A tryptophan on a strand of the target, a DUF6855 domain-containing protein from an unclassified Phycicoccus, meets all three binding loops of the starting nanobody. Around it lie the target's N-terminus and a mixture of nonpolar and charged side chains. Every structure and outcome here is computed from a model of the interface, not measured.

Target sequence: MGAGTKDDPWTLRTPPGSGDYTMYRDDDTDPPQLVCQVGSTRLTYDARVIDDLHAWLREQGDWVPLGSADEQKPAKDGTVEAWARSEGNPLGGWYGLRKGYRGRVGMYLPPLLEELGLAEVEHQPRNNRMRAI

Starting nanobody: QVQLQESGGGLVQAGGSLRLSCAVSGITSRIYVMYWYRQAPGKQRELVAIIFLGGTADYADSAKGRFTISRDNTKNTVYLQMDNLKPEDTAVYYCNAWTVYGRYWGQGTQVTVSS

The two are predicted to dock like this:
């Protein structure tokens, strides 16, 4: 059980179910950021990504592929990852384009939206999709 | 101004039940997670139960099987049904709401369980 704080983060599993990670909101930043810890790797996202991704998924109206590329490879068009890197999202590509960043929005945000009751997420070994509820 | 108001506390005999409520007002963003905490005299505040917007709940070991958290999203209200109460449950109970932009606390409601 977790409170979503630095000292007591939420525990989540990746969409395939192959890895565990933690997430909390860092209130010491303005705007607030989600801090995602995957093993020894720390990833950050602007916390508004929860609302922004959900709104975008509602506009799609159907299942959307998550995407599998890391920050060093192009994201496939039409995926959550491609949206997260695009100039067309509300932050103009911030969600996955930070220098030195190795995290992926399409890997670590869908399980959170599922836990919050905002989205359905597939849990296959690969090629997972999500849609807004 | 965001306000969280707990109610439903009081004095109850061991083995009894209470239902706590916490109503949230003045908030314009979604409340993604709601919590109950408690603090007994001389003790640290401890997490009792969590409920997510989608209805998934989790509990501290001390509460499992006796307490049930629920929420009414249309009223922005969280509840804690407490059954089979024990003197060890005596504490001030606090609700807490998590949003993208802030984490908000209530003032607390006293629960006292007599033997």
């Amino acid at each position: 059980m977790g409170a979503g704080t630095k000292d007591d983060p939420w525990t989540l599993r990746t969409p395939p179910g192959s890895g565990d990670y933690t997430m909390y909101r860092d209130d010491d930043t303005d705007p607030p950021q989600l801090v995602c810890q995957v093993g020894s790797t720390r990833l950050t996202y602007d916390a508004r990504v929860i609302d922004d991704l959900h709104a975008w998924l509602r506009e799609q109206g159907d299942w959307v592929p998550l995407g599998s590329a890391d920050e060093q490879k192009p994201a496939k068009d039409g995926t959550v990852e491609a949206w997260a890197r695009s100039e067309g999202n509300p932050l103009g590509g911030w969600y996955g384009l930070r220098k030195g960043y190795r995290g992926r929005v399409g890997m670590y945000l869908p399980p959170l939206l599922e836990e919050l009751g905002l989205a359905e997420v597939e849990h296959q070994p690969r090629n997972n999709r999500m849609r807004a509820i | 101004q965001v306000q969280l108001q707990e109610s439903g506390g009081g004095l109850v005999q061991a083995g009894g039940s209470l239902r706590l409520s916490c109503a949230v007002s003045g908030i314009t963003s979604r409340i993604y997670v709601m919590y109950w905490y408690r603090q007994a005299p001389g003790k640290q505040r401890e997490l009792v139960a969590i409920i997510f917007l989608g209805g998934t709940a989790d509990y501290a070991d001390s509460a499992k099987g006796r307490f049930t958290i629920s929420r009414d999203n249309t009223k922005n209200t969280v509840y804690l049904q407490m059954d089979n109460l024990k003197p060890e449950d005596t504490a001030v109970y606090y609700c807490n709401a998590w949003t993208v932009y802030g984490r908000y606390w209530g003032q607390g409601t006293q629960v006292t369980v007599s033997s």

Numbering is sequential along each chain, with no antibody scheme applied. That tryptophan, target W10, initially touches binder V33 in CDR1, F52 in CDR2 and W98 in CDR3. Each variant is built on the best design so far and compared with it.

Engineered into the starting nanobody, the R30P mutation is predicted to loosen binding. This CDR1 arginine only grazes target H54 and L118, yet the proline variant cannot be placed reliably. Proline may restrict the loop's shape, so even a peripheral position needs care. R30 stays.

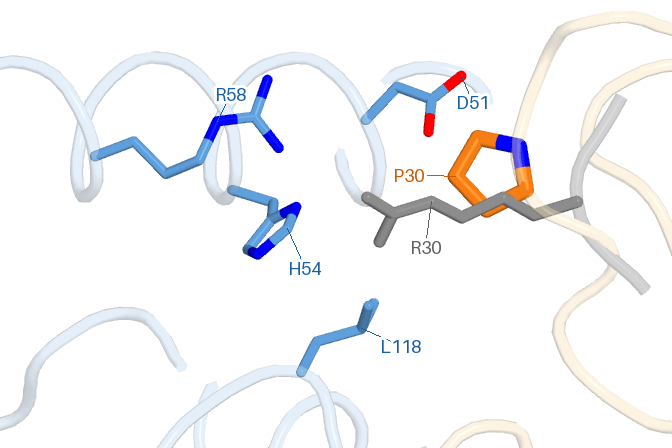
R30P near target D51, H54, R58 and L118, with the old side chain gray, the new one orange and target residues blue. Each close-up shows one of several predicted models, with close polar atoms joined by dashes; some don't hold up in repeat predictions, and the text doesn't count them.

Predicted binding after R103L is stronger, and the mutation is kept. The CDR3 arginine hydrogen-bonds to the backbone of target A3, whereas leucine rests against target R25 and D27. Removing a positive charge near R25 plausibly helps. Binder Y35 also gains a hydrogen bond to R25 as T99 loses one, and binder R30 forms a salt bridge with target D51.

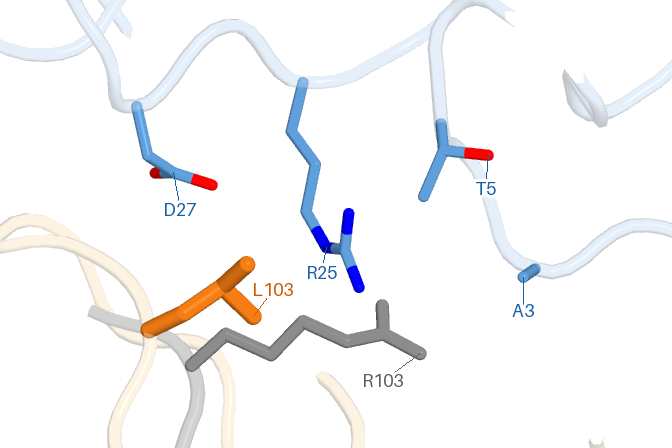
R103L with target A3, T5, R25 and D27.

Under the D58E variant, interaction is expected to be strongly disfavoured, so D58 remains. Both acids touch target M1 from CDR2, but the longer glutamate comes close to target E115, suggesting charge repulsion. Hydrogen bonds from binder Y35 to target R25 and from binder W98 to target D27 also disappear.

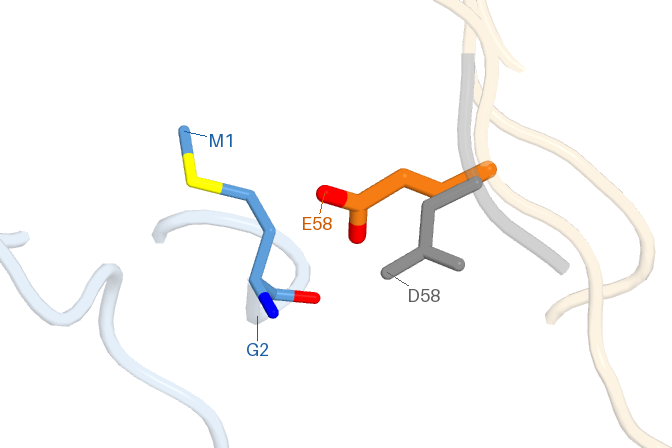
D58E beside target M1 and G2.

The binder bearing V33Q falls far short of the best design so far in predicted binding and is dropped. Valine lies against target W10, while glutamine leaves no dependable model of the complex. A longer, polar side chain may fit poorly beside that ring.

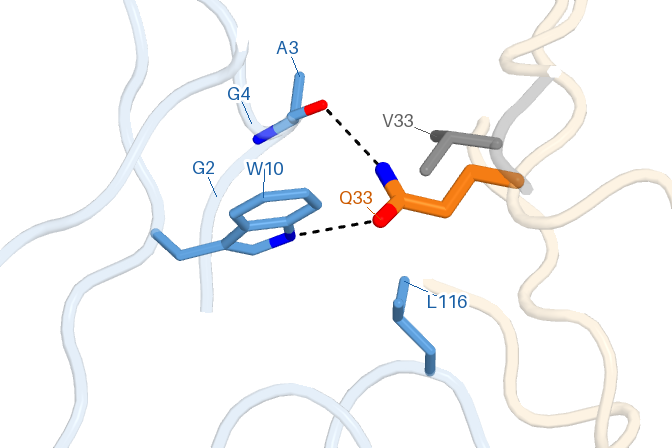
V33Q among target G2, A3, W10 and L116.

With Y32F introduced, computed affinity holds about steady, and tyrosine is retained. Phenylalanine preserves this CDR1 position's packing against target I50, D51 and L116 but cannot hydrogen-bond to D51. The tyrosine hydroxyl therefore seems to add little.

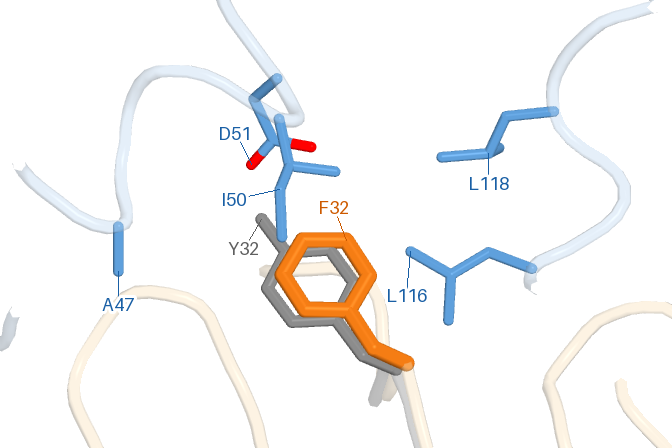
Y32F with target I50, D51, L116 and L118.

For the I50V+W98H variant, modelled binding deteriorates sharply, and neither mutation is kept. Binder I50 in CDR2 touches target M1, while binder W98 spans target W10, R25, L34 and I50 and hydrogen-bonds to D27. With both shortened, the binding arrangement becomes uncertain. Losing the broad tryptophan ring is a plausible cause, though the pair cannot isolate it.

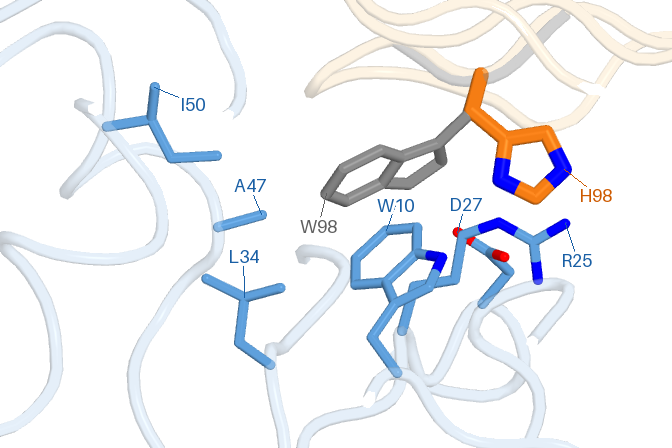
W98H, with the variant laid onto the earlier design's pose, among target W10, R25, D27, L34 and I50.

Engineered into the best design so far, the I50Y mutation is predicted to tighten binding greatly and is carried forward. Where isoleucine reaches only target M1, tyrosine lies along M1, G2 and A3 and hydrogen-bonds to the G2 backbone. A large ring with a polar tip appears well suited to this N-terminal stretch. The gain comes despite losing the binder's R30 salt bridge and its V33 packing against target W10.

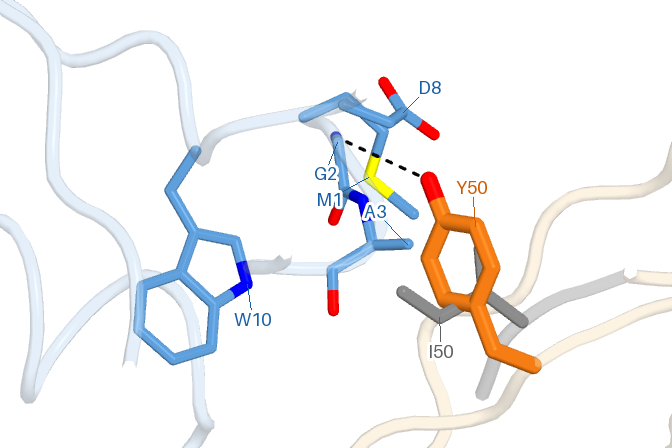
I50Y with target M1, G2, A3 and W10.

Binding after Y101R is computed to be weaker, so tyrosine stays. This CDR3 residue only brushes target P32 and D51, and arginine brushes P32 alone. These light contacts explain little, although elsewhere binder Y32 loses its packing with target L118, and binder V100 with target I50.

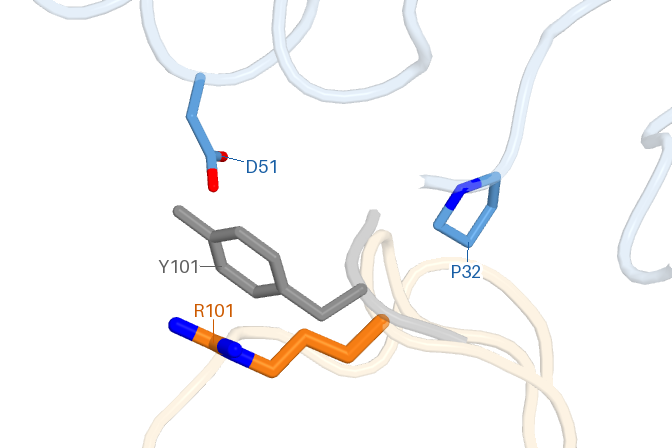
Y101R near target P32 and D51.

Under the Y35I+L103F variant, predicted interaction is heavily disfavoured, and the pair is discarded. Binder Y35 in CDR1 both touches and hydrogen-bonds to target A3 and R25, while binder L103 meets R25 and D27. The variant has no trustworthy placement. Isoleucine cannot supply those side-chain hydrogen bonds, and phenylalanine may crowd its neighbours; either could be responsible.

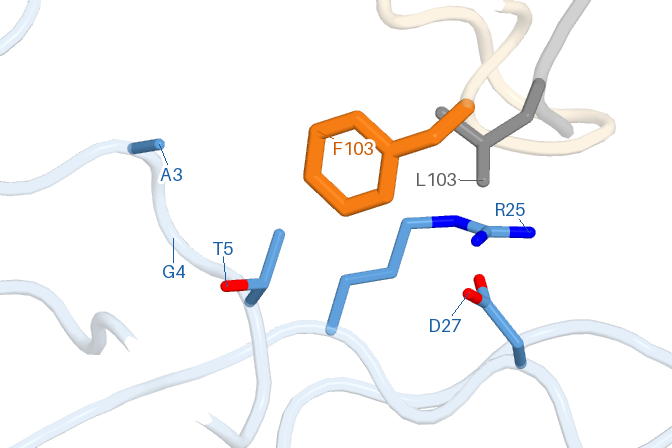
L103F beside target A3, T5, R25 and D27.

The binder bearing F52W+G102K is predicted to underperform the best design so far by a wide margin and is set aside. Tryptophan keeps the contacts of F52 with target M1, W10 and L116 but loses E115. In CDR3, lysine hardly reaches the target, much like the glycine it replaces. The backbone hydrogen bond between binder G54 and target L116 also goes, suggesting that added bulk shifts the fit.

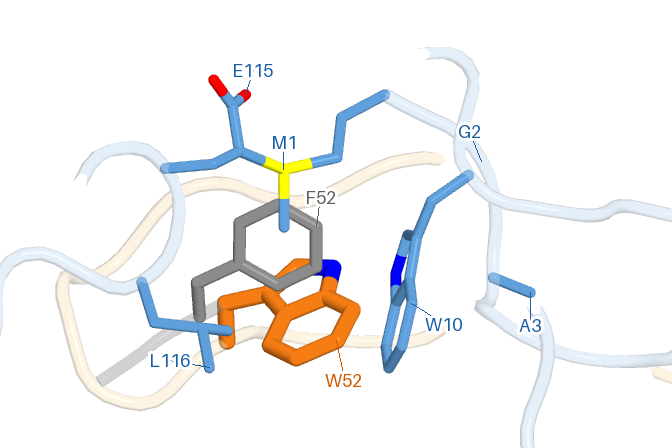
F52W among target M1, W10, E115 and L116.

With V33T+L103H introduced, expected affinity falls steeply, and both are rejected. Binder V33 by now only skims target A3, W10 and L116, while binder L103 still leans on R25 and D27. Both replacements add polarity, which may be unwelcome, but the modelled complex is too uncertain to show new contacts.

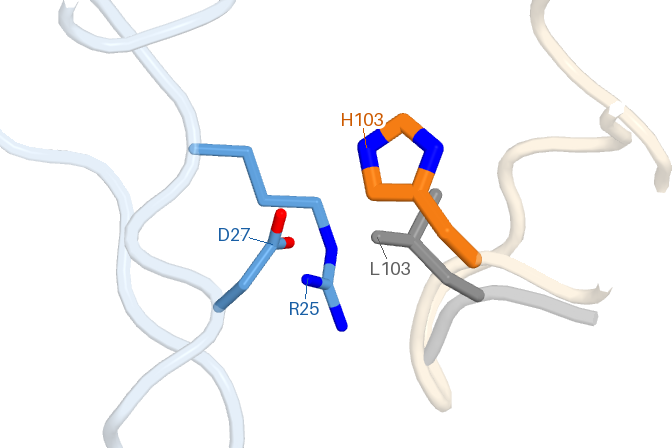
L103H with target R25 and D27.

For the Y32H+T99S variant, predicted binding improves, and both mutations are carried forward. Histidine retains packing with target I50, L116 and L118 and the hydrogen bond to D51, though it no longer packs against D51. In CDR3, T99 scarcely meets target D27, and serine makes no lasting contact. Binder Y101 newly reaches target R48. The smaller side chains may let the loops settle better, but neither earns the credit alone.

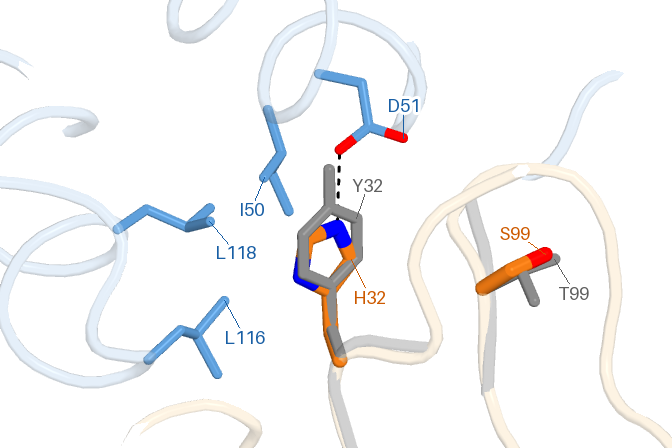
Y32H+T99S with target I50, D51, L116 and L118.

Engineered together into the best design so far, V33F+F52R loosens modelled binding substantially and is not kept. The new F33 presses on target W10 and L116. R52 forms a salt bridge and a backbone hydrogen bond with target E115, but gives up M1 and W10, and binder G54 again loses its bond to L116. The new interactions apparently cannot repay the disrupted CDR2 fit.

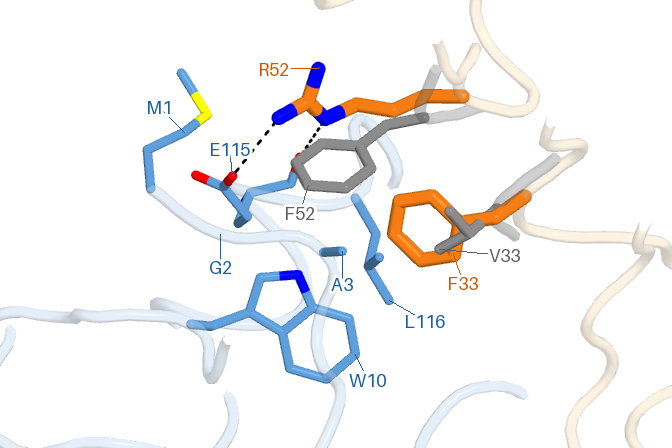
V33F+F52R among target M1, W10, E115 and L116.

Binding after Y101T is predicted to be about the same, and Y101 is left in place. Threonine gives up the packing against target R48 and merely grazes P32. That aromatic contact therefore looks dispensable.

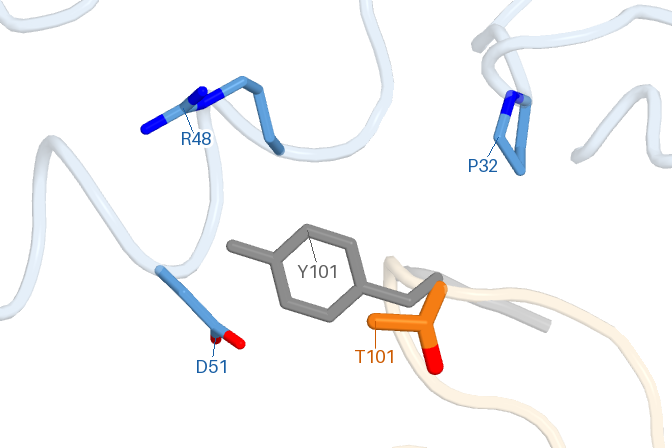
Y101T near target P32, R48 and D51.

Under the Y50R variant, computed interaction is strongly disfavoured, so Y50 stays. Arginine keeps the contact with target M1 and the hydrogen bond to G2, and adds a salt bridge with E115. However, packing against G2 and A3 is lost, as is that of binder H32 against target I50 and L118. The ring's coverage seems more valuable than a charge pair.

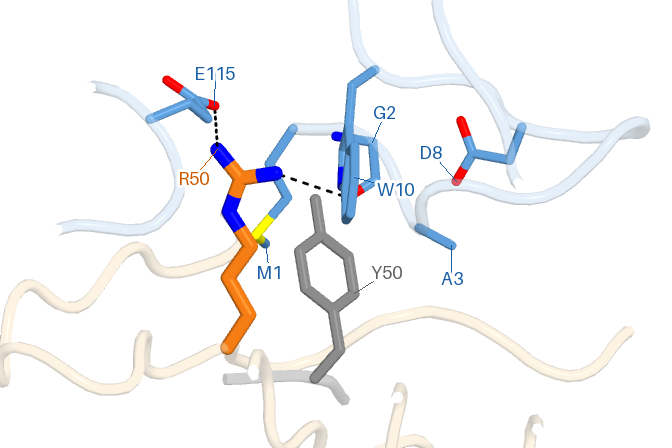
Y50R with target M1, G2, A3 and E115.

The binder bearing V33M+V100Y trails far behind the best design so far in predicted binding and is dropped. Binder V33 makes only glancing contacts, whereas V100 in CDR3 nestles against the helical target residues A47, R48, I50 and D51. Enlarging both yields no convincing complex, perhaps because one or both lack room.

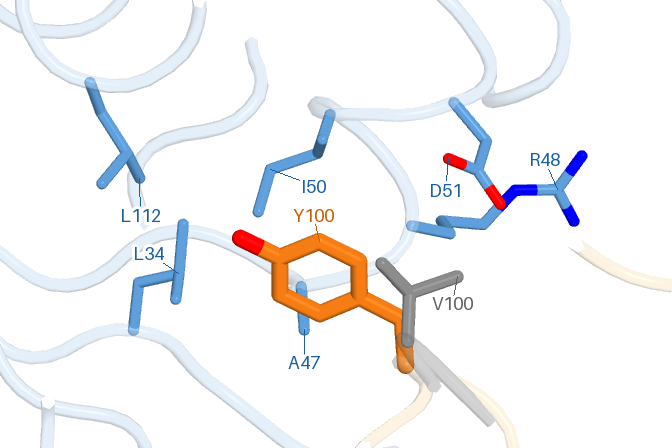
V100Y, with the variant laid onto the earlier design's pose, near target A47, R48, I50 and D51.

With Y101K+G102I introduced, modelled affinity drops sharply, and the pair is rejected. Beforehand, binder Y101 rests on target R48 and G102 skims D27; afterwards, the nanobody's position is unresolved. Lysine may be repelled by R48, and isoleucine may prevent a bend that glycine allows.

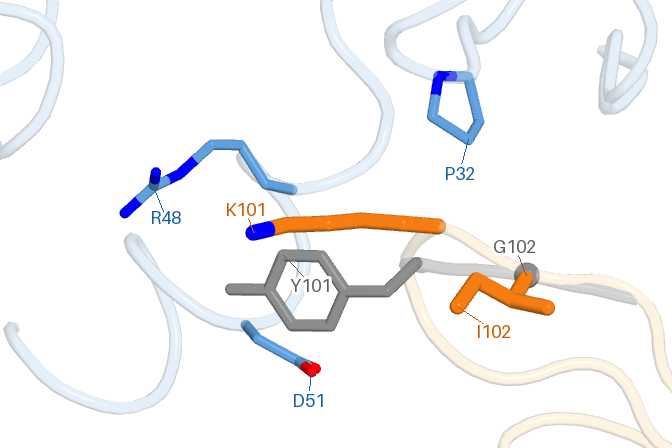
Y101K+G102I, laid onto the earlier design's pose, with target P32, R48 and D51.

For the R30V+Y50D variant, binding is expected to deteriorate severely, and neither mutation is adopted. Binder R30 at this stage touches and hydrogen-bonds to target H54, while Y50 covers the target's N-terminus. No reliable arrangement emerges for the variant. Valine lacks a hydrogen-bonding side chain and aspartate lacks a ring, so both losses may contribute.

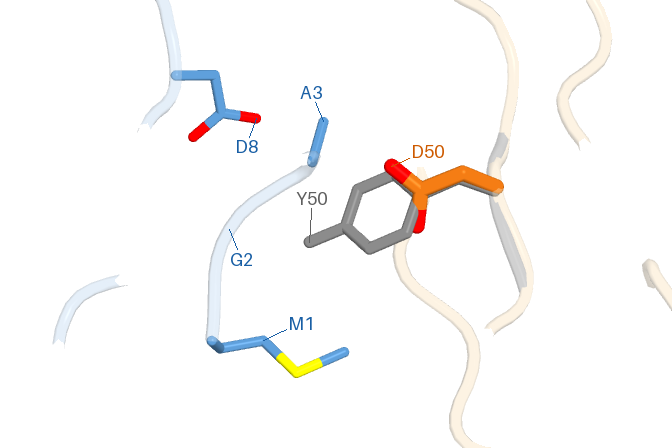
Y50D, with the variant laid onto the earlier design's pose, beside target M1, G2, A3 and D8.

The best design overall carries Y32H+I50Y+T99S+R103L. Its interface is modelled with confidence, and its predicted binding is far better than that of the starting nanobody.

Final sequence: QVQLQESGGGLVQAGGSLRLSCAVSGITSRIHVMYWYRQAPGKQRELVAYIFLGGTADYADSAKGRFTISRDNTKNTVYLQMDNLKPEDTAVYYCNAWSVYGLYWGQGTQVTVSS

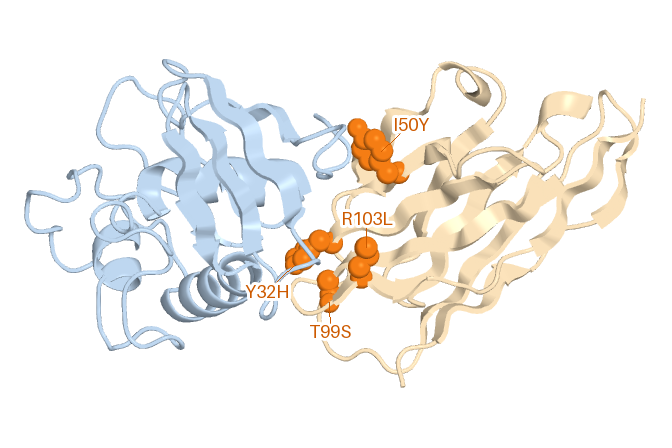
The whole final complex, with the target pale blue, the binder pale orange and side chains that differ from the start as orange spheres.

Against this target, the predictions favour well-fitted rings backed by compact nonpolar side chains. The clearest preferences are tyrosine at binder position 50, covering target M1 to A3, and leucine at 103, against target R25 and D27. Binder F52 and W98 flank target W10, Y35 links target A3 and R25, V100 meets the helix, and G54 bonds to the backbone of target L116, although none of these is tested alone. Binder position 32 accepts several rings against target I50 and L116, with histidine favoured when paired with S99.

The predictions also favour keeping binder V33 and avoiding proline at 30, glutamate at 58 and positive charge at 101, where neutral tyrosine and threonine both serve. Extra salt bridges are a poor guide here, since several appear in variants with weaker predicted binding. Preserving the packing around the target's N-terminus, W10 and L116 takes priority.